Side-chain edits in a minibinder against a DUF1579 protein

The target was a bacterial DUF1579 domain-containing protein, possibly a single domain of it, with this sequence: MSTASMSSTQTRDEEETGMGTRPVPEHQWLQKLVGEWRVETEMTTGPGQPAHRSEGTERVTSPGGLWAFAEGRAAMPDGTAMDHFSALGYDVSFREYRGCWFASMSSHLWKQTGTLSADGRVMTLDCVGPSMTRDGETANYRDVIEILDEDHRTLTSYGQDDDGHWHEFMKARYTRV

Its binding site combined strands bearing methionine and aromatic side chains with loops containing proline, serine, threonine and aspartate.

The starting design was a 77-residue minibinder with three helices: MKRKLTPEERRKRDFLRSFLREQREALRELKRKGKKIPPPFLPYLAGMMMMYSGAFPDDEVREAKAEARRIAREARR

In silico complex, binder last:
Amino acid sequence: MSTASMSSTQTRDEEETGMGTRPVPEHQWLQKLVGEWRVETEMTTGPGQPAHRSEGTERVTSPGGLWAFAEGRAAMPDGTAMDHFSALGYDVSFREYRGCWFASMSSHLWKQTGTLSADGRVMTLDCVGPSMTRDGETANYRDVIEILDEDHRTLTSYGQDDDGHWHEFMKARYTRV
Amino acid sequence: MKRKLTPEERRKRDFLRSFLREQREALRELKRKGKKIPPPFLPYLAGMMMMYSGAFPDDEVREAKAEARRIAREARR
Repeated sequence: MSTASMSSTQTRDEEETGMGTRPVPEHQWLQKLVGEWRVETEMTTGPGQPAHRSEGTERVTSPGGLWAFAEGRAAMPDGTAMDHFSALGYDVSFREYRGCWFASMSSHLWKQTGTLSADGRVMTLDCVGPSMTRDGETANYRDVIEILDEDHRTLTSYGQDDDGHWHEFMKARYTRV
Repeated sequence: MKRKLTPEERRKRDFLRSFLREQREALRELKRKGKKIPPPFLPYLAGMMMMYSGAFPDDEVREAKAEARRIAREARR
């Protein structure tokens, strides 16, 4: 007799169903990100050069159970540190994952729209940011979070070139501490 | 009168200038040897400019962006 026993299961009485007090599955997904993480980052470098590797940390909390709020610190190639921050939530009114990312080195707020795969393993965060090669113009960027297991995930960053092709330029591997 | 860069701003500017010089030299070496330009070259250039875009006064950023654009144009046929 497995879990079918009169386990005081997830069956609820009607008193517990209040509007706005119960998280939806999209908010529960965000809890997979919560915790303290060691981060190993690899960036593609110029032609004929070895990949640049760095280490960092990230701590994620869940304000109100509705968000994933991340604070991180990473070593920059110039020998300095960068603090970075992000928030990812699910807006029930718009039925949409929405987030942002910013860092101590840049005044640009990266606004992100997220799409979760049907199996819940892949979150794709699309955003528009400044073109780094066309002054005053924008370009498309994408971050992809892949859940590998309870203690491992990856973040892969892509930039779209002027011909519309996506190219990976960074991959970070997260290990829960 | 222009404001002096802080030591941290100067370090980041010097790093970015050195990085762009290295990218241009690497690109020209590949072209001289008739070798293909690896697909990640331009995304990596863009990513590095993205990370450093807010680190300097406007005229220093403008110059670096212009150099990155020249490198990107040279990389295309």

Structures and outcomes were computed rather than measured, so every statement about binding is a prediction from a modelled interface. Each edit was made on the baseline, the best design so far, and was carried forward only if it improved on it.

1. R76P, at the end of helix 3, left the modelled interface about the same, and the baseline stood. Arg76 had formed a salt bridge with target Asp162, whereas proline found no steady partner. Binder Met51 meanwhile gained contact with target Trp101. The bridge appeared dispensable in this design.

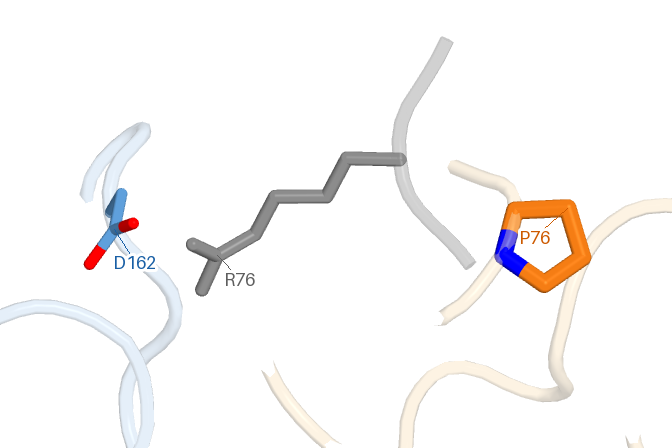
R76P beside target Asp162, with the old side chain gray, the new one orange and target residues blue. Dashes in these pictures mark polar contacts in a single prediction; some don't hold up in repeat predictions, and the text doesn't count them.

2. With K12F, in helix 1, the modelled interface deteriorated. Lys12 had hydrogen-bonded to target Thr80 and rested against Met105, and the variant could not be placed reliably. A phenyl ring cannot donate that hydrogen bond, which may explain the loss.

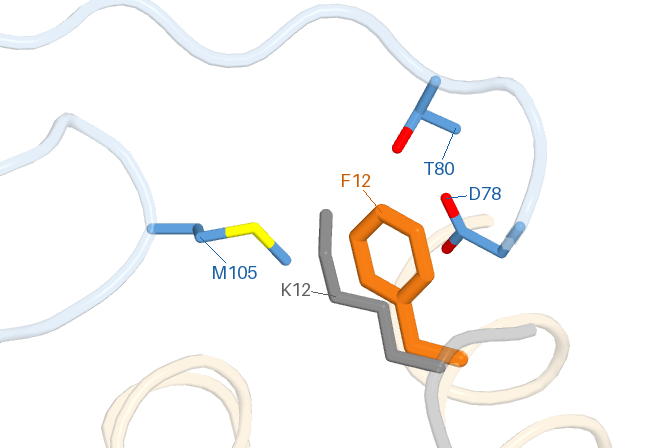
K12F with target Asp78, Thr80 and Met105.

3. S53E, in the loop after helix 2, improved the modelled interface greatly and entered the baseline. Serine had only grazed target Ser106, while glutamate made a backbone hydrogen bond with it. Binder Pro40, Pro43 and Tyr44 gained contacts with target His167, Asp161 and Pro47, respectively, as helix 1 lost its contacts with Pro47. The benefit may therefore have involved a reseating of helix 2.

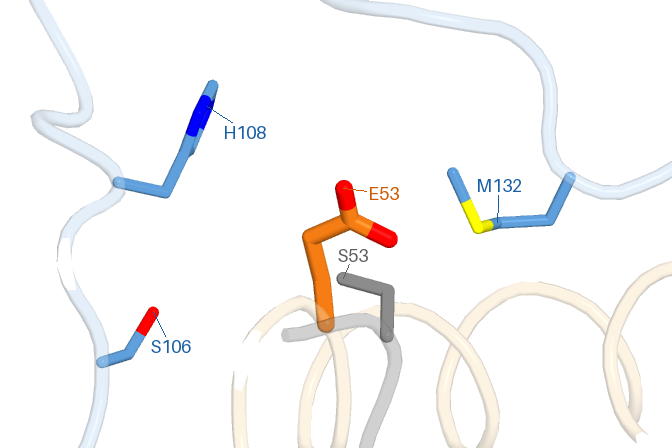
S53E with target Ser106, His108 and Met132.

4. E53Y made the modelled interface deteriorate sharply. Tyrosine kept the backbone bond to target Ser106 and added packing against His108 and Pro130, but the start of helix 2 lost contact with target Gly159, Asp161 and His167. The bulky ring probably made its local contacts at the expense of the wider fit.

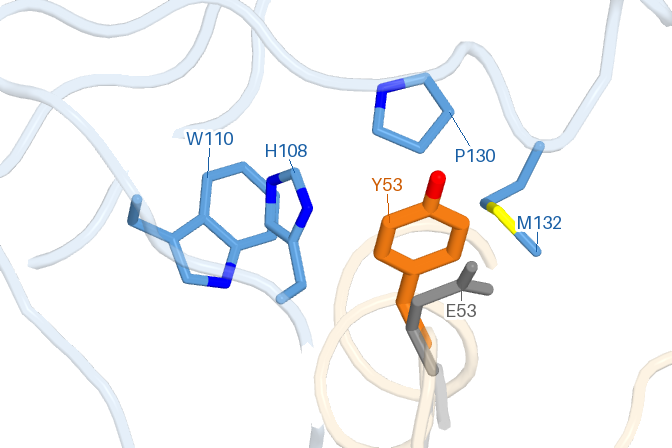
E53Y among target His108, Trp110, Pro130 and Met132.

5. After P43V, early in helix 2, the modelled interface improved, and the edit was kept. Valine lay against target Gly159, Asp161 and His167, just as proline had, so no new partner explained the gain. Its branched side chain may have fitted this strand surface better, or its backbone NH may have steadied the helix.

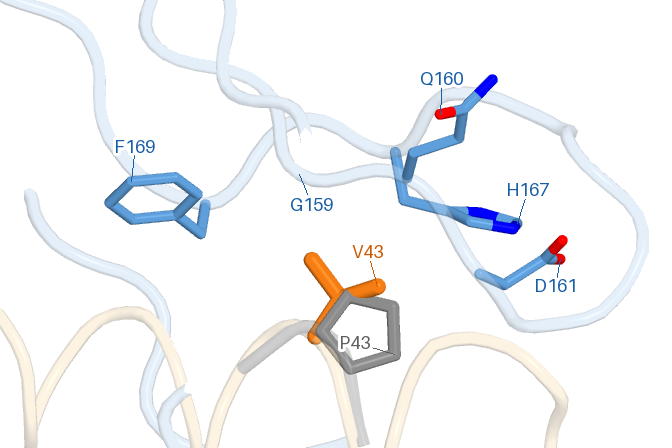
P43V facing target Gly159, Asp161 and His167.

6. Y52N, at the end of helix 2, brought a large deterioration in the modelled interface. Tyr52 had covered target Met76 and Pro77 while hydrogen-bonding to both the backbone and side chain of Asp78. The variant had no dependable placement. Asparagine, although polar, was presumably too short to combine those roles.

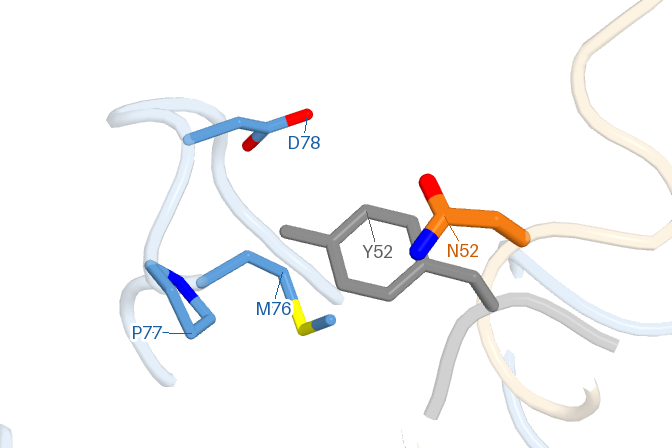
Y52N beside target Met76, Pro77 and Asp78.

7. With R76E, the modelled interface deteriorated severely. In this baseline, Arg76 hydrogen-bonded to target Thr133 and lay against Arg134, despite their shared charge, besides pairing with Asp162. Glutamate lost these contacts and put a negative charge near Asp162. Since proline had been tolerated earlier, repulsion seemed a likelier cause than loss of the salt bridge alone, though the arginine also had more to lose by now.

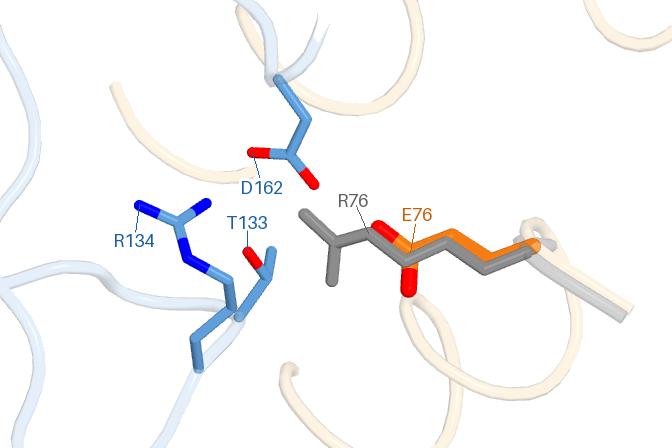
R76E near target Thr133, Arg134 and Asp162.

8. Q23F, in helix 1, caused the modelled interface to deteriorate greatly. A hydrogen bond from glutamine to the backbone of target Thr45 gave way to ring packing on Pro47. Binder Tyr44 and Met50 also lost contact with target Phe169 and Met132, respectively. New packing, here and elsewhere, apparently did not make up for these losses.

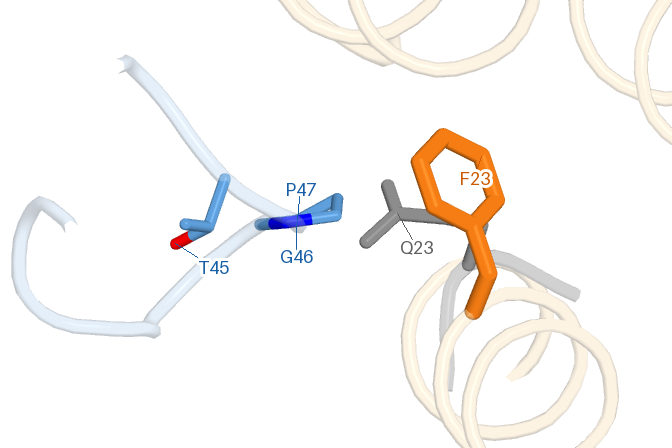
Q23F alongside target Thr45, Gly46 and Pro47.

9. E60V, in helix 3, improved the modelled interface and joined S53E and P43V in the baseline. Neither glutamate nor valine touched the target consistently, so the contacts did not explain the result. An indirect effect on the binder's own fold was possible.

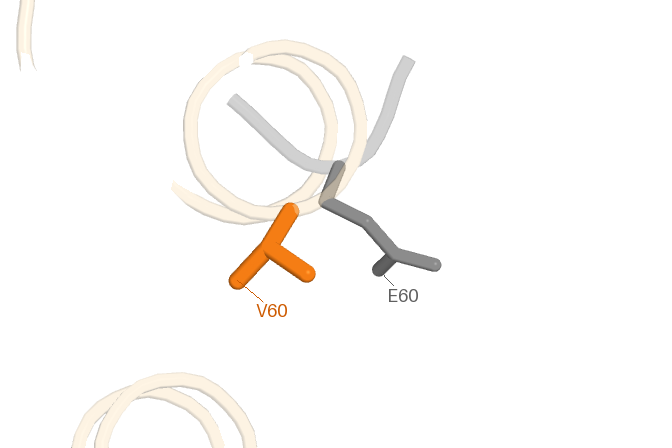
E60V, with no target residue close enough to be drawn.

10. Following Y52A, the modelled interface deteriorated. Alanine kept neither the packing on target Met76 nor the hydrogen bonds to Asp78, and binder Arg11, Lys12 and Phe15 lost contacts around target Asp78 and Thr80. Binder Gly54 and Ala55 found new partners, seemingly too little to compensate. As with asparagine, the result suggested a need for tyrosine's reach and hydroxyl group.

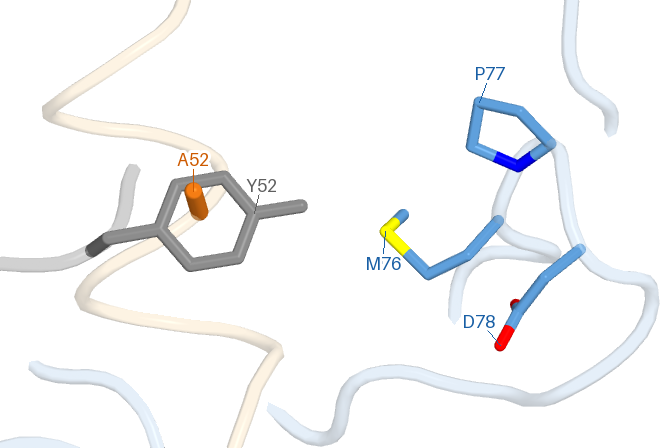
Y52A beside target Met76, Pro77 and Asp78.

11. G47L, in the middle of helix 2, led to a steep deterioration of the modelled interface. Glycine had only brushed target Met43 and Phe169. Leucine pressed against target Tyr141 and Phe169, but the binder shifted, losing packing on target Thr80 and Asp161. The absence of a side chain had probably let the helix lie close to the strands.

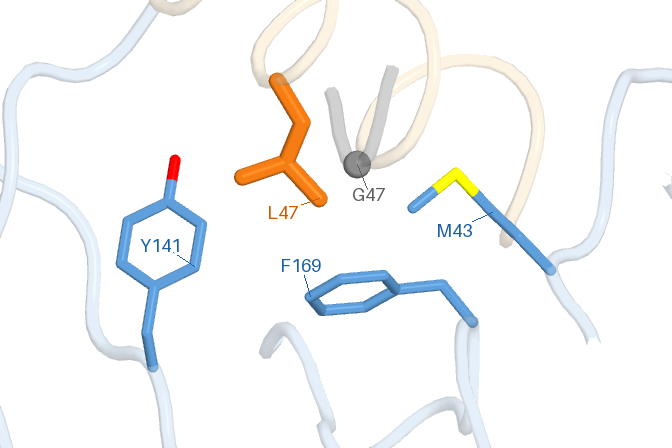
G47L facing target Met43, Tyr141 and Phe169.

12. With P39H, in the loop before helix 2, the modelled interface deteriorated greatly. Pro39 had made only glancing contact with target Asp161 and His167, yet the variant's position on the target became uncertain. Proline may have mattered by constraining the loop, or histidine may have been too large.

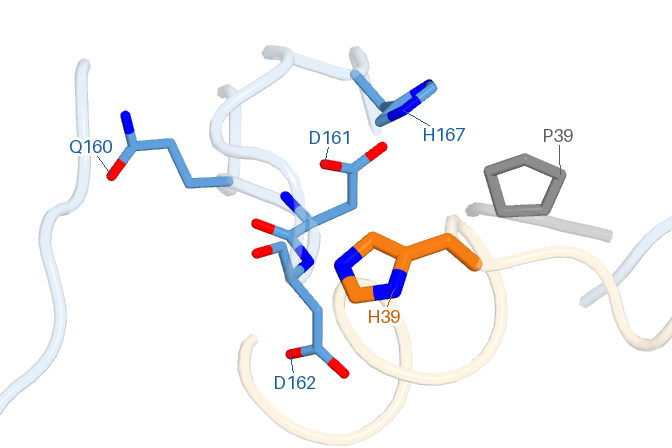
P39H, laid onto the earlier design's pose, near target Gln160, Asp161, Asp162 and His167.

13. E53V made the modelled interface deteriorate. In this baseline, Glu53 lay against target His108, Trp110, Pro130 and Met132 while keeping its backbone bond to Ser106. Valine retained only Met132, and neighbouring binder Gly54 lost its hydrogen bonds to target Ser107. Taken with serine and tyrosine, this suggested that the site suited a long, flexible side chain.

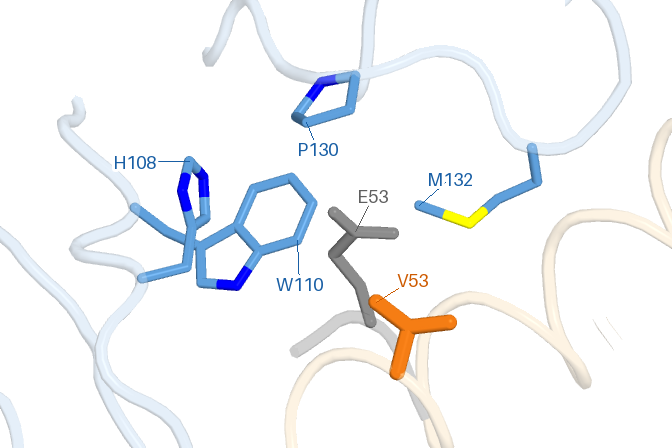
E53V among target His108, Trp110, Pro130 and Met132.

14. Y44F removed a hydroxyl group from helix 2, and the modelled interface deteriorated. The ring still met target Thr44, Gly46, Pro47 and Phe169, but no longer Thr45. Further away, binder Glu53 lost contact with target His108, Trp110 and Pro130. The hydroxyl had shown no hydrogen bond to the target, so its contribution may have been one of fit.

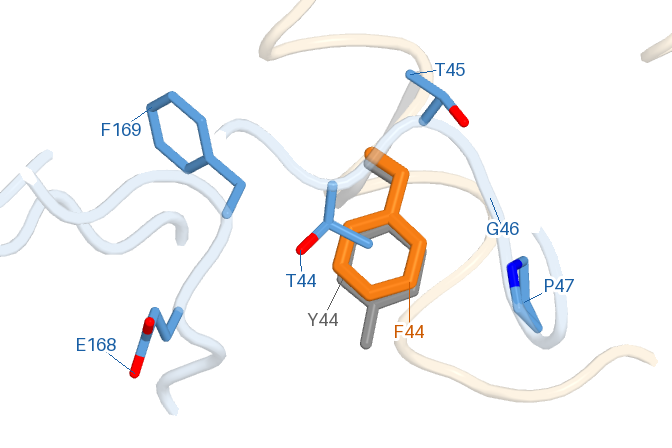
Y44F with target Thr44, Thr45, Gly46, Pro47 and Phe169.

15. A68I, in helix 3, produced a large deterioration of the modelled interface. Alanine had scarcely reached target Met132, and with isoleucine no reliable bound arrangement emerged. The larger, branched side chain may have crowded either that methionine or the binder's own helices.

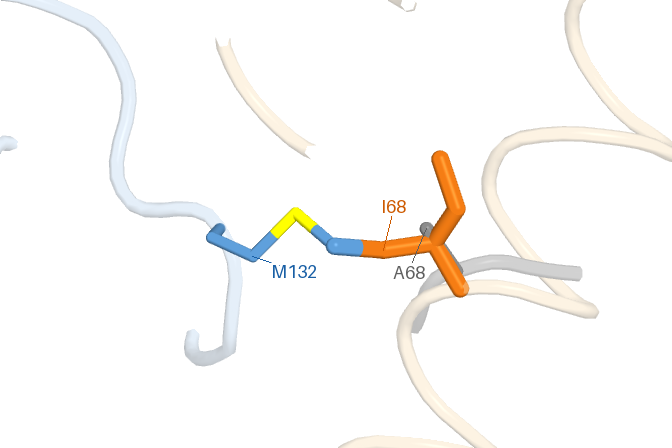
A68I near target Met132.

16. V43P restored the original proline, and the modelled interface deteriorated sharply. Valine had rested on target Gly159, Asp161 and His167, whereas the variant could not be positioned with confidence. The direction agreed with trial 5, but the contacts did not explain the size of the loss, since earlier designs had accommodated proline.

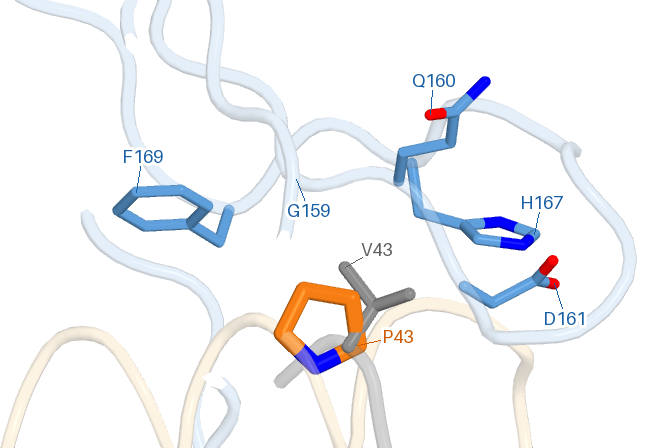
V43P facing target Gly159, Asp161 and His167.

The best design was the baseline set in trial 9, carrying S53E, P43V and E60V. Its modelled interface was predicted with confidence and was greatly improved over the start. Its sequence was: MKRKLTPEERRKRDFLRSFLREQREALRELKRKGKKIPPPFLVYLAGMMMMYEGAFPDDVVREAKAEARRIAREARR

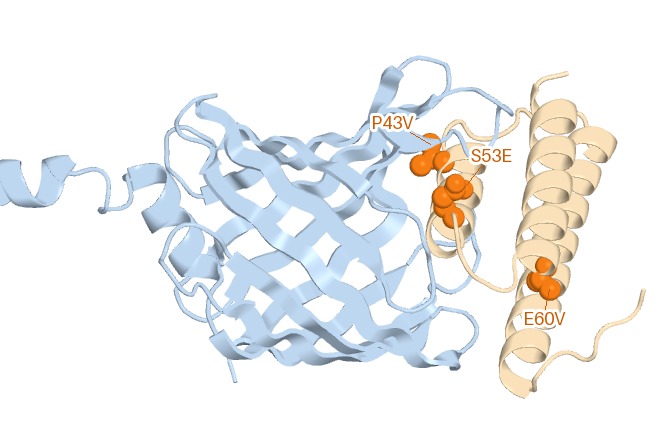
The final complex, with the target pale blue, the binder pale orange and the side chains changed by S53E, P43V and E60V as orange spheres.

The predictions favoured a largely hydrophobic helix 2 seated close against the target's strands. Binder Val43 met the patch around target Gly159, Tyr44 spanned target Thr44 to Pro47 and Phe169, and Tyr52 combined packing on target Met76 with hydrogen bonds to Asp78. Binder Met48 to Met51 covered methionine and aromatic residues of the target, although no edit tested them.

Around this core, the predictions favoured long polar side chains on the binder: Glu53 by target Ser106 and His108, Lys12 by target Asp78 and Thr80, and Gln23 at the backbone of target Thr45. Binder position 76 was best kept free of negative charge near target Asp162, and valine was preferred to glutamate at position 60 for no evident contact reason. The binder edits to avoid were added bulk at Gly47 or Ala68, histidine at 39, proline at 43, trimming Tyr44, Tyr52 or Glu53, and the aromatic replacements tried at 12, 23 and 53. Extra local packing repeatedly accompanied a poorer modelled interface when contacts elsewhere were lost.